The target is mitochondrial cytochrome b-c1 complex subunit 7-1 from seed plants.

Target sequence: MASLLKAFIDPKKNFLARMHMKAISTRLRRYGLRYDDLYDQYYSMDIKEAMNRLPREVVDARNQRLKRAMDLSMKHEYLPKDLQAVQTPFRGYLQDMLALVERESKEREALGALPLYQRTLP

Starting nanobody, numbered sequentially: QVQLQESGGGLVQPGGSLRLSCAASGFTVGDRNMYWVRQAPEKGLEWVSTITPGRGSKYYKDSVKGRFTVSRDNAKNTLYLQMNSLKPEDAAQYYCATSSGIGGELFVYRGQGTQVTVSS

A model of the two together, with the target as the first chain:
């Protein structure tokens, strides 16, 4: 785990990290997806909250990409090559909001843990 | 594991109604985009309807707008498709579907389907 993480942290010197990112990019382009489209609200309450804060047009675009990808996958098809080429699989829209929500959750957790818990423990 | 099971299909006359159900397990239907798709003989799969997580925005193929209504019951973990004013062109095997992202890959899940037949 640690050695794999080190390789990922320095990607300009790591051939494996570049190959991994290229493979993910190719797969996402085939279905017209962005990486952020694959985040699932079920995985955490912070993701659910971040999704709820996104602008409506961003959420609508995400839902349309997911619908198209579902349709292609069920038909065993990919986007035409010229459409694959213009995709932006790593152009994010969720990460900044998620970071904000996570920061707020940590602050709330710290505040909620101090008054009662410290006073009642042996 | 994700499992989906459709029911409620049958034989109906043109203009009639049917209500399809999709019982889900292994996930909560209110937390994911849920889809209805259909397949007629000699045709590929065709998207029919979407309901989104949370408040549940609903989307329909143009040819079924005003006739079909997608809904869900989170307490029963069940997706529904109310089909009114059925036409012969609506006859198909109907599937409910959902998707999940893992490791940069999209996985699509669907059930066995339920047959809708429209005959005069």
């Amino acid at each position: 785990m640690a050695s794999l993480l080190k390789a990922f942290i320095d990607p300009k010197k790591n051939f494996l990290a570049r190959m991994h990112m290229k493979a993910i990019s190719t797969r996402l382009r085939r279905y017209g997806l962005r990486y952020d489209d694959l985040y699932d609200q079920y995985y955490s309450m912070d993701i659910k909250e971040a999704m709820n804060r996104l602008p409506r047009e961003v959420v609508d675009a995400r839902n349309q990409r997911l619908k198209r990808a579902m349709d292609l996958s069920m038909k065993h098809e990919y986007l035409p090559k010229d459409l694959q080429a213009v995709q932006t699989p790593f152009r994010g829209y969720l990460q900044d909001m998620l970071a904000l929500v996570e920061r707020e959750s940590k602050e709330r957790e710290a505040l909620g843990a101090l008054p009662l818990y410290q006073r009642t423990l042996p | 594991q994700v499992q989906l099971q459709e029911s409620g299909g049958g034989l109906v006359q043109p203009g009639g109604s049917l209500r399809l159900s999709c019982a889900a397990s292994g996930f909560t239907v209110g937390d994911r985009n849920m889809y209805w798709v259909r397949q007629a003989p000699e045709k590929g799969l065709e998207w029919v309807s979407t309901i989104t997580p949370g408040r549940g925005s609903k989307y329909y193929k143009d040819s079924v707008k005003g006739r079909f209504t997608v809904s869900r019951d989170n307490a029963k973990n069940t997706l529904y498709l109310q089909m009114n004013s059925l036409k012969p062109e609506d006859a198909a095997q109907y599937y409910c579907a959902t998707s999940s992202g893992i490791g940069g890959e999209l996985f699509v899940y669907r059930g066995q389907g339920t047959q809708v037949t429209v005959s005069s």

All structures and outcomes here come from computed predictions, not from binding measurements.

## Round 1: positions 53, 97 and 104

The binder substitutions Pro53His, Ala97Asp and Gly104Tyr sharply reduce predicted binding, so the starting nanobody remains the working design. Originally, Pro53 rests against target Gln41, Ala97 grazes target Met74, and Gly104 in CDR3 skims target residues including Ile24, Leu28 and Leu38. Tyrosine may need more room than glycine leaves, but the variant cannot be placed reliably, leaving its contacts unknown.

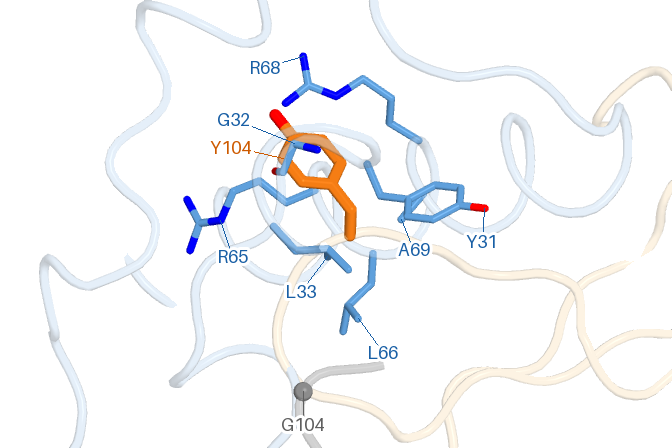
Gly104Tyr overlaid on the earlier pose near target Tyr31, Leu33 and Leu66, with the old side chain gray, the new one orange and target residues blue. Each close-up shows one of several predicted models, with close polar atoms joined by dashes; a bond that most other predictions lack is treated as absent in the text.

## Round 2: positions 33, 100 and 103

With Asn33Glu, Ser100Thr and Gly103Ala, the modelled interface deteriorates severely. In the working design, Asn33 hydrogen-bonds to target Asn63, the Gly103 backbone bonds to target Arg27, and Ser100 brushes target Asp40. No dependable pose emerges, perhaps because a new charge and a less flexible backbone disturb these polar contacts.

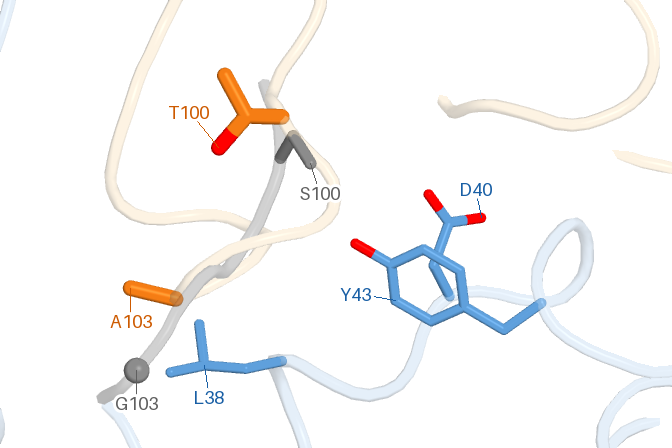
Gly103Ala and Ser100Thr on the earlier pose, with target Leu38, Asp40 and Tyr43.

## Round 3: positions 104, 105 and 106

Gly104Asp, Glu105Arg and Leu106Gly greatly reduce predicted binding. Glu105 forms a salt bridge with target Arg27, while Leu106 lies against target Leu33, Leu38 and Ala69. Reversing that charge or removing that hydrophobic side chain could explain why the variant finds no clear placement.

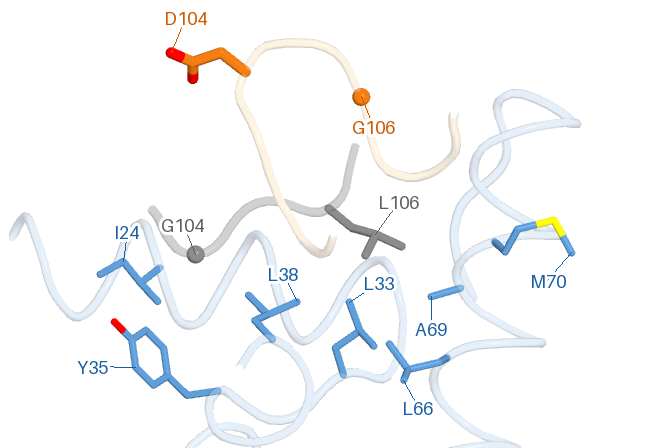
Leu106Gly and Gly104Asp on the earlier pose, with target Ile24, Leu33, Leu38 and Ala69.

## Round 4: positions 31, 33 and 104

Combining Asp31Ile, Asn33Leu and Gly104Phe leaves predicted binding much reduced and the pose uncertain. Asp31 in CDR1 ordinarily leans on target Tyr42. Leucine cannot reproduce the Asn33 hydrogen bond to target Asn63, and phenylalanine may crowd CDR3, although these effects cannot be separated.

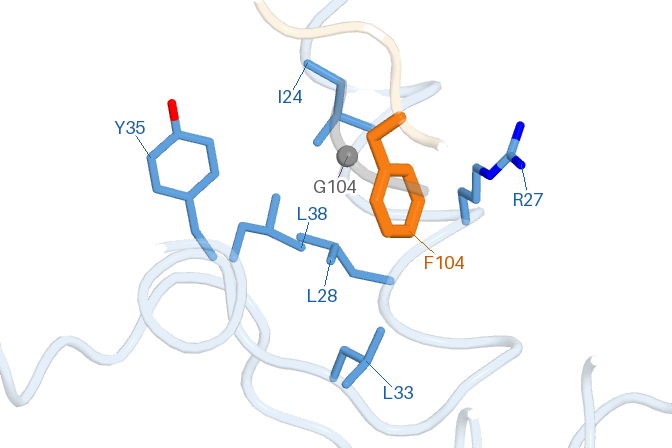
Gly104Phe with target Ile24, Arg27, Leu28 and Leu38.

## Round 5: position 31

Asp31Tyr leaves predicted binding essentially unchanged and is not retained. Both side chains contact target Tyr42, so the aromatic ring brings no evident net benefit. Elsewhere, binder Glu105 loses its salt bridge to target Arg27, suggesting that this pairing is dispensable.

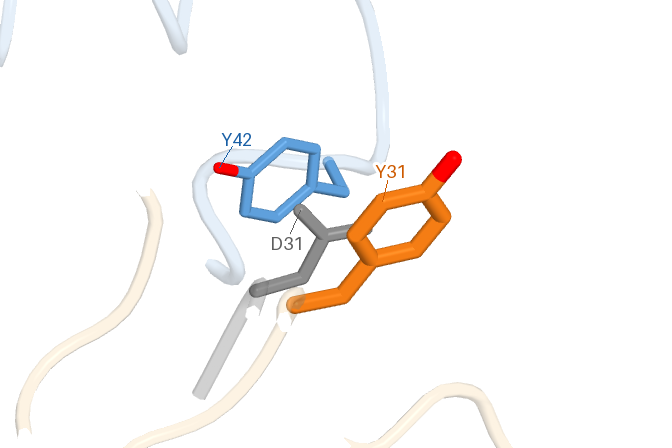
Asp31Tyr beside target Tyr42.

## Round 6: position 108

Val108Leu alone makes the modelled interface deteriorate sharply. Val108 in CDR3 nestles against target Met70 and Met74, whereas the leucine variant has no trustworthy pose. Both residues are hydrophobic, so the likely difference is shape: leucine is longer and branches farther from the backbone.

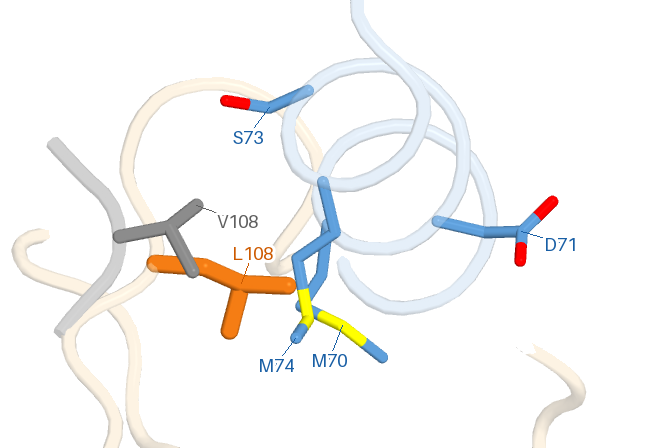
Val108Leu on the earlier pose, with target Met70, Ser73 and Met74.

## Round 7: positions 102, 104 and 108

After Ile102Ala, Gly104Leu and Val108Leu, predicted binding is greatly reduced. Ile102 has no consistent target contact to lose, and the new contacts are unresolved. Val108Leu alone already causes a large loss, so this round says little about the other substitutions.

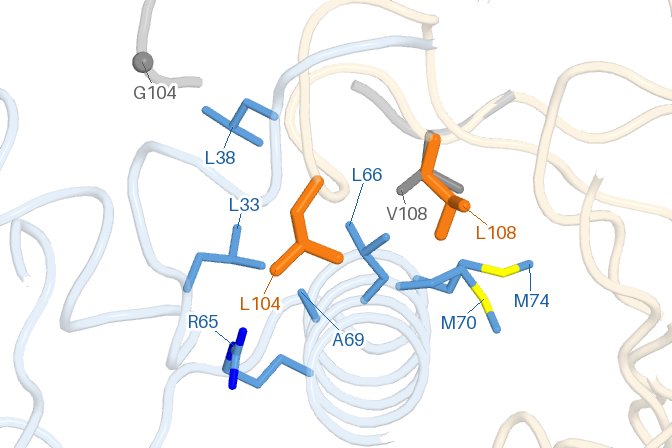
Gly104Leu and Val108Leu on the earlier pose, with target Leu33, Leu66, Met70 and Met74.

## Round 8: positions 35, 100 and 103

Tyr35Val, Ser100Arg and Gly103Lys cause a large deterioration of the modelled interface. Binder Tyr35 lies across target Lys67 and Met70, a span valine may be too short to cover. The added positive charges might also be repelled by target Arg27, but there is no reliable pose to confirm this.

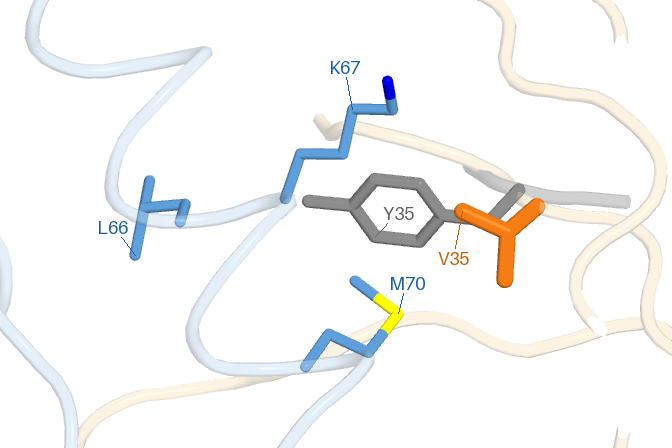
Tyr35Val with target Leu66, Lys67 and Met70.

## Round 9: positions 32, 35 and 106

Together, Arg32Tyr, Tyr35Trp and Leu106Val strongly reduce predicted binding. Tyrosine lacks the charge that pairs binder Arg32 with target Asp40. Tryptophan may crowd target Lys67 and Met70, and valine may fall short of target Leu33 and Leu38, though the variant's placement is uncertain.

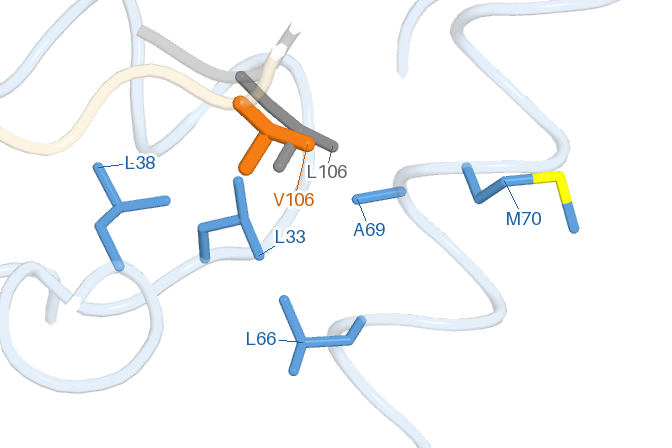
Leu106Val on the earlier pose, with target Leu33, Leu38 and Ala69.

## Round 10: positions 59, 105 and 106

With Tyr59His, Glu105Tyr and Leu106Val, predicted binding is heavily reduced and no convincing complex forms. Tyr59 in CDR2 hydrogen-bonds to target Asp60, which the shorter histidine may not reach. The variant also gives up the negative charge facing target Arg27 and trims a hydrophobic side chain, so the cause is ambiguous.

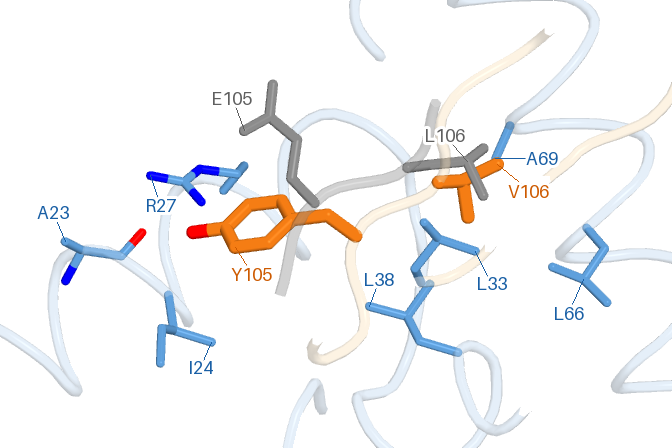
Leu106Val and Glu105Tyr on the earlier pose, with target Arg27, Leu33 and Leu38.

## Round 11: positions 32, 35 and 104

Arg32Tyr, Tyr35His and Gly104Asp make the modelled interface deteriorate greatly, leaving the new contacts undefined. Possible causes are the loss of the salt bridge to target Asp40, a smaller, more polar ring at target Met70, and a carboxylate near target Ile24 and Leu28.

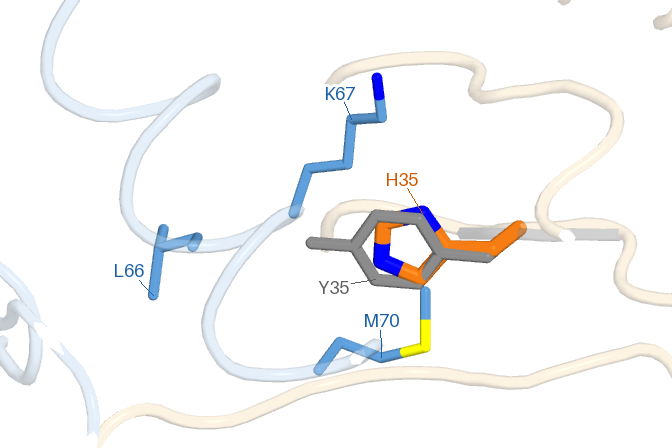
Tyr35His on the earlier pose, with target Leu66, Lys67 and Met70.

## Round 12: position 53

Pro53Ala improves predicted binding and enters the working design. Alanine only grazes target Gln41, where proline sits more closely, while neighbouring binder Thr52 settles against target Asn63. The salt bridge from binder Arg32 to target Asp40 disappears. Removing the proline ring may let CDR2 relax, although the contacts alone do not clearly explain the gain.

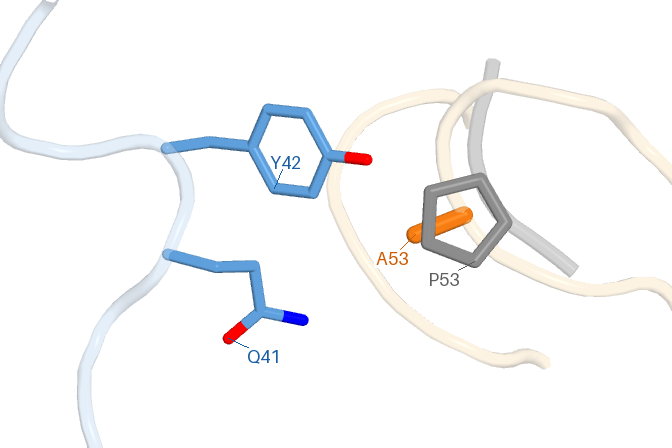
Pro53Ala with target Gln41 and Tyr42.

## Round 13: position 101

Adding Gly101Phe reduces predicted binding, and the working design keeps only Pro53Ala. Glycine makes slight contact with target Leu38, whereas phenylalanine presses on both Leu33 and Leu38. The pose shifts: binder Leu106 leaves those leucines and gains target Tyr31 and Ser73, and binder Arg110 loses target Met74. Although binder Tyr59 gains a hydrogen bond to target Asp60, the ring seems mainly to displace existing packing.

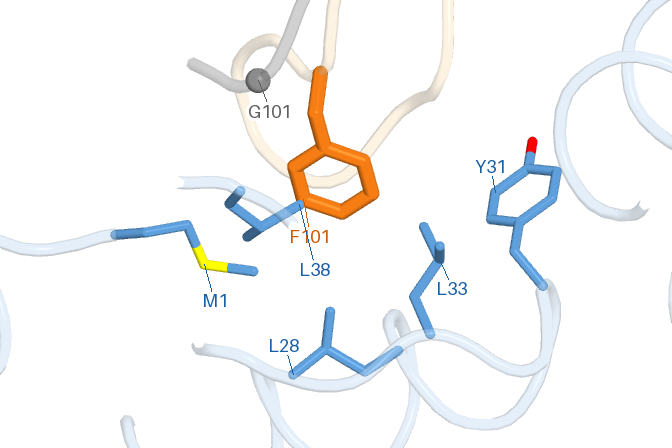
Gly101Phe with target Tyr31, Leu33 and Leu38.

## Round 14: positions 52, 99 and 101

With Thr52Ser, Ser99Ile and Gly101Phe, the modelled interface improves, and all three join the working design. Ser99 has no stable target partner, but isoleucine reaches target Leu66 and Met70. Phe101 again takes over target Leu33 and Leu38 from binder Leu106, and now also meets target Leu66. Binder Arg110 again loses target Met74.

In CDR2, the smaller Ser52 eases away from target Asn63, Tyr59 hydrogen-bonds to target Asp60 and Asn63, and Arg55 bonds to the backbone of target Met51. Since Gly101Phe alone is unfavorable, one or both companions make the difference. Ile99 plausibly completes a hydrophobic surface with Phe101, but its effect is not separated from that of Ser52.

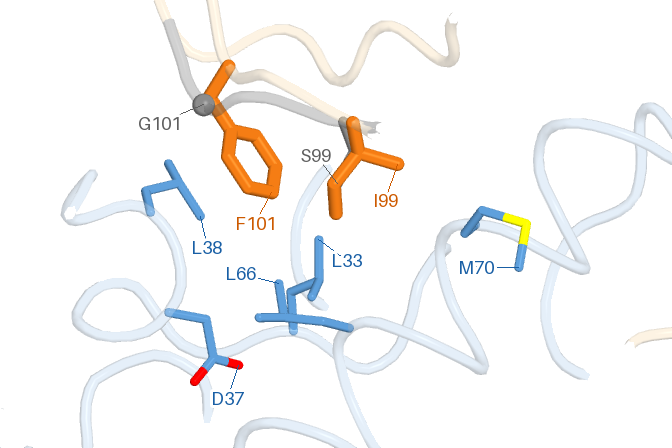
Gly101Phe and Ser99Ile with target Leu33, Leu38, Leu66 and Met70.

## Round 15: positions 31, 106 and 108

Asp31Ile, Leu106Phe and Val108Pro sharply reduce predicted binding and are not kept. Ile31 still meets target Tyr42, and Phe106 adds target Tyr31 to its contacts with Ala69 and Ser73. Pro108, however, exchanges target Met70 and Met74 for Ser73. Binder Ile99 loses target Leu66 and binder Phe101 loses target Leu33, although binder Arg110 regains target Met74. Disrupted hydrophobic packing is a likely cause, with no single substitution isolated.

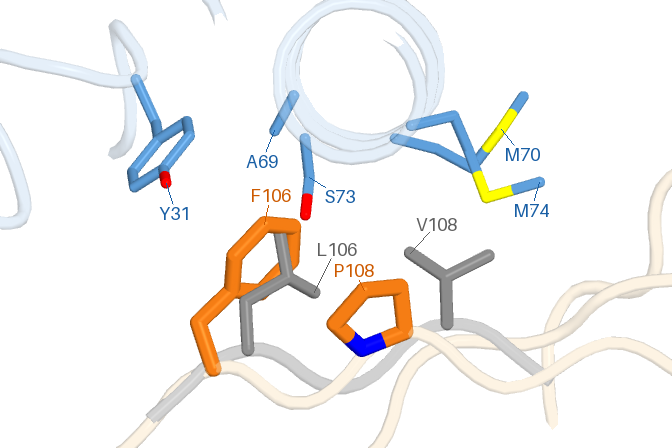
Leu106Phe and Val108Pro with target Tyr31, Met70, Ser73 and Met74.

## Final design and target preferences

The best design of the series is that of round 14, carrying Thr52Ser, Pro53Ala, Ser99Ile and Gly101Phe. Its predicted binding is greatly improved over the start, and its interface is modelled with confidence.

Final sequence: QVQLQESGGGLVQPGGSLRLSCAASGFTVGDRNMYWVRQAPEKGLEWVSTISAGRGSKYYKDSVKGRFTVSRDNAKNTLYLQMNSLKPEDAAQYYCATISFIGGELFVYRGQGTQVTVSS

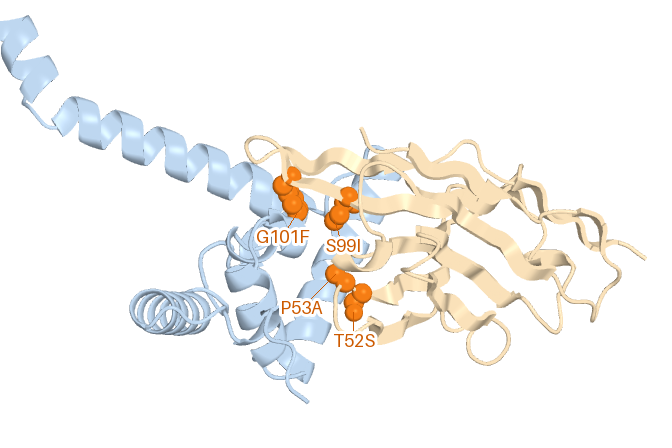
The whole final complex, with the target pale blue, the binder pale orange and side chains that differ from the start as orange spheres.

The predictions favor a closely fitted hydrophobic face against this largely helical site. In CDR3, that means a branched aliphatic Ile99 on target Leu66 and Met70, an aromatic Phe101 on target Leu33, Leu38 and Leu66, a leucine at 106 on target Ala69 and Ser73, and a compact Val108 on target Met70 and Met74. Binder Tyr35 and framework Val37, Leu45 and Trp47 extend this face over target Lys67, Met70 and Met74.

The favored design also supplies hydrogen-bonding side chains: Asn33 to target Asn63, Tyr59 to target Asp60 and Asn63, and Arg55 to the target backbone at Met51 and Asn52, despite the like charge of target Arg56 nearby. The original salt bridges appear dispensable, and binder position 31 accepts aspartate or tyrosine.

The predictions disfavor leucine at 108, and Phe101 without its accompanying substitutions. They also argue for caution in replacing binder Asn33, Tyr35, Gly103, Gly104 or Leu106, although that evidence comes only from combined substitutions.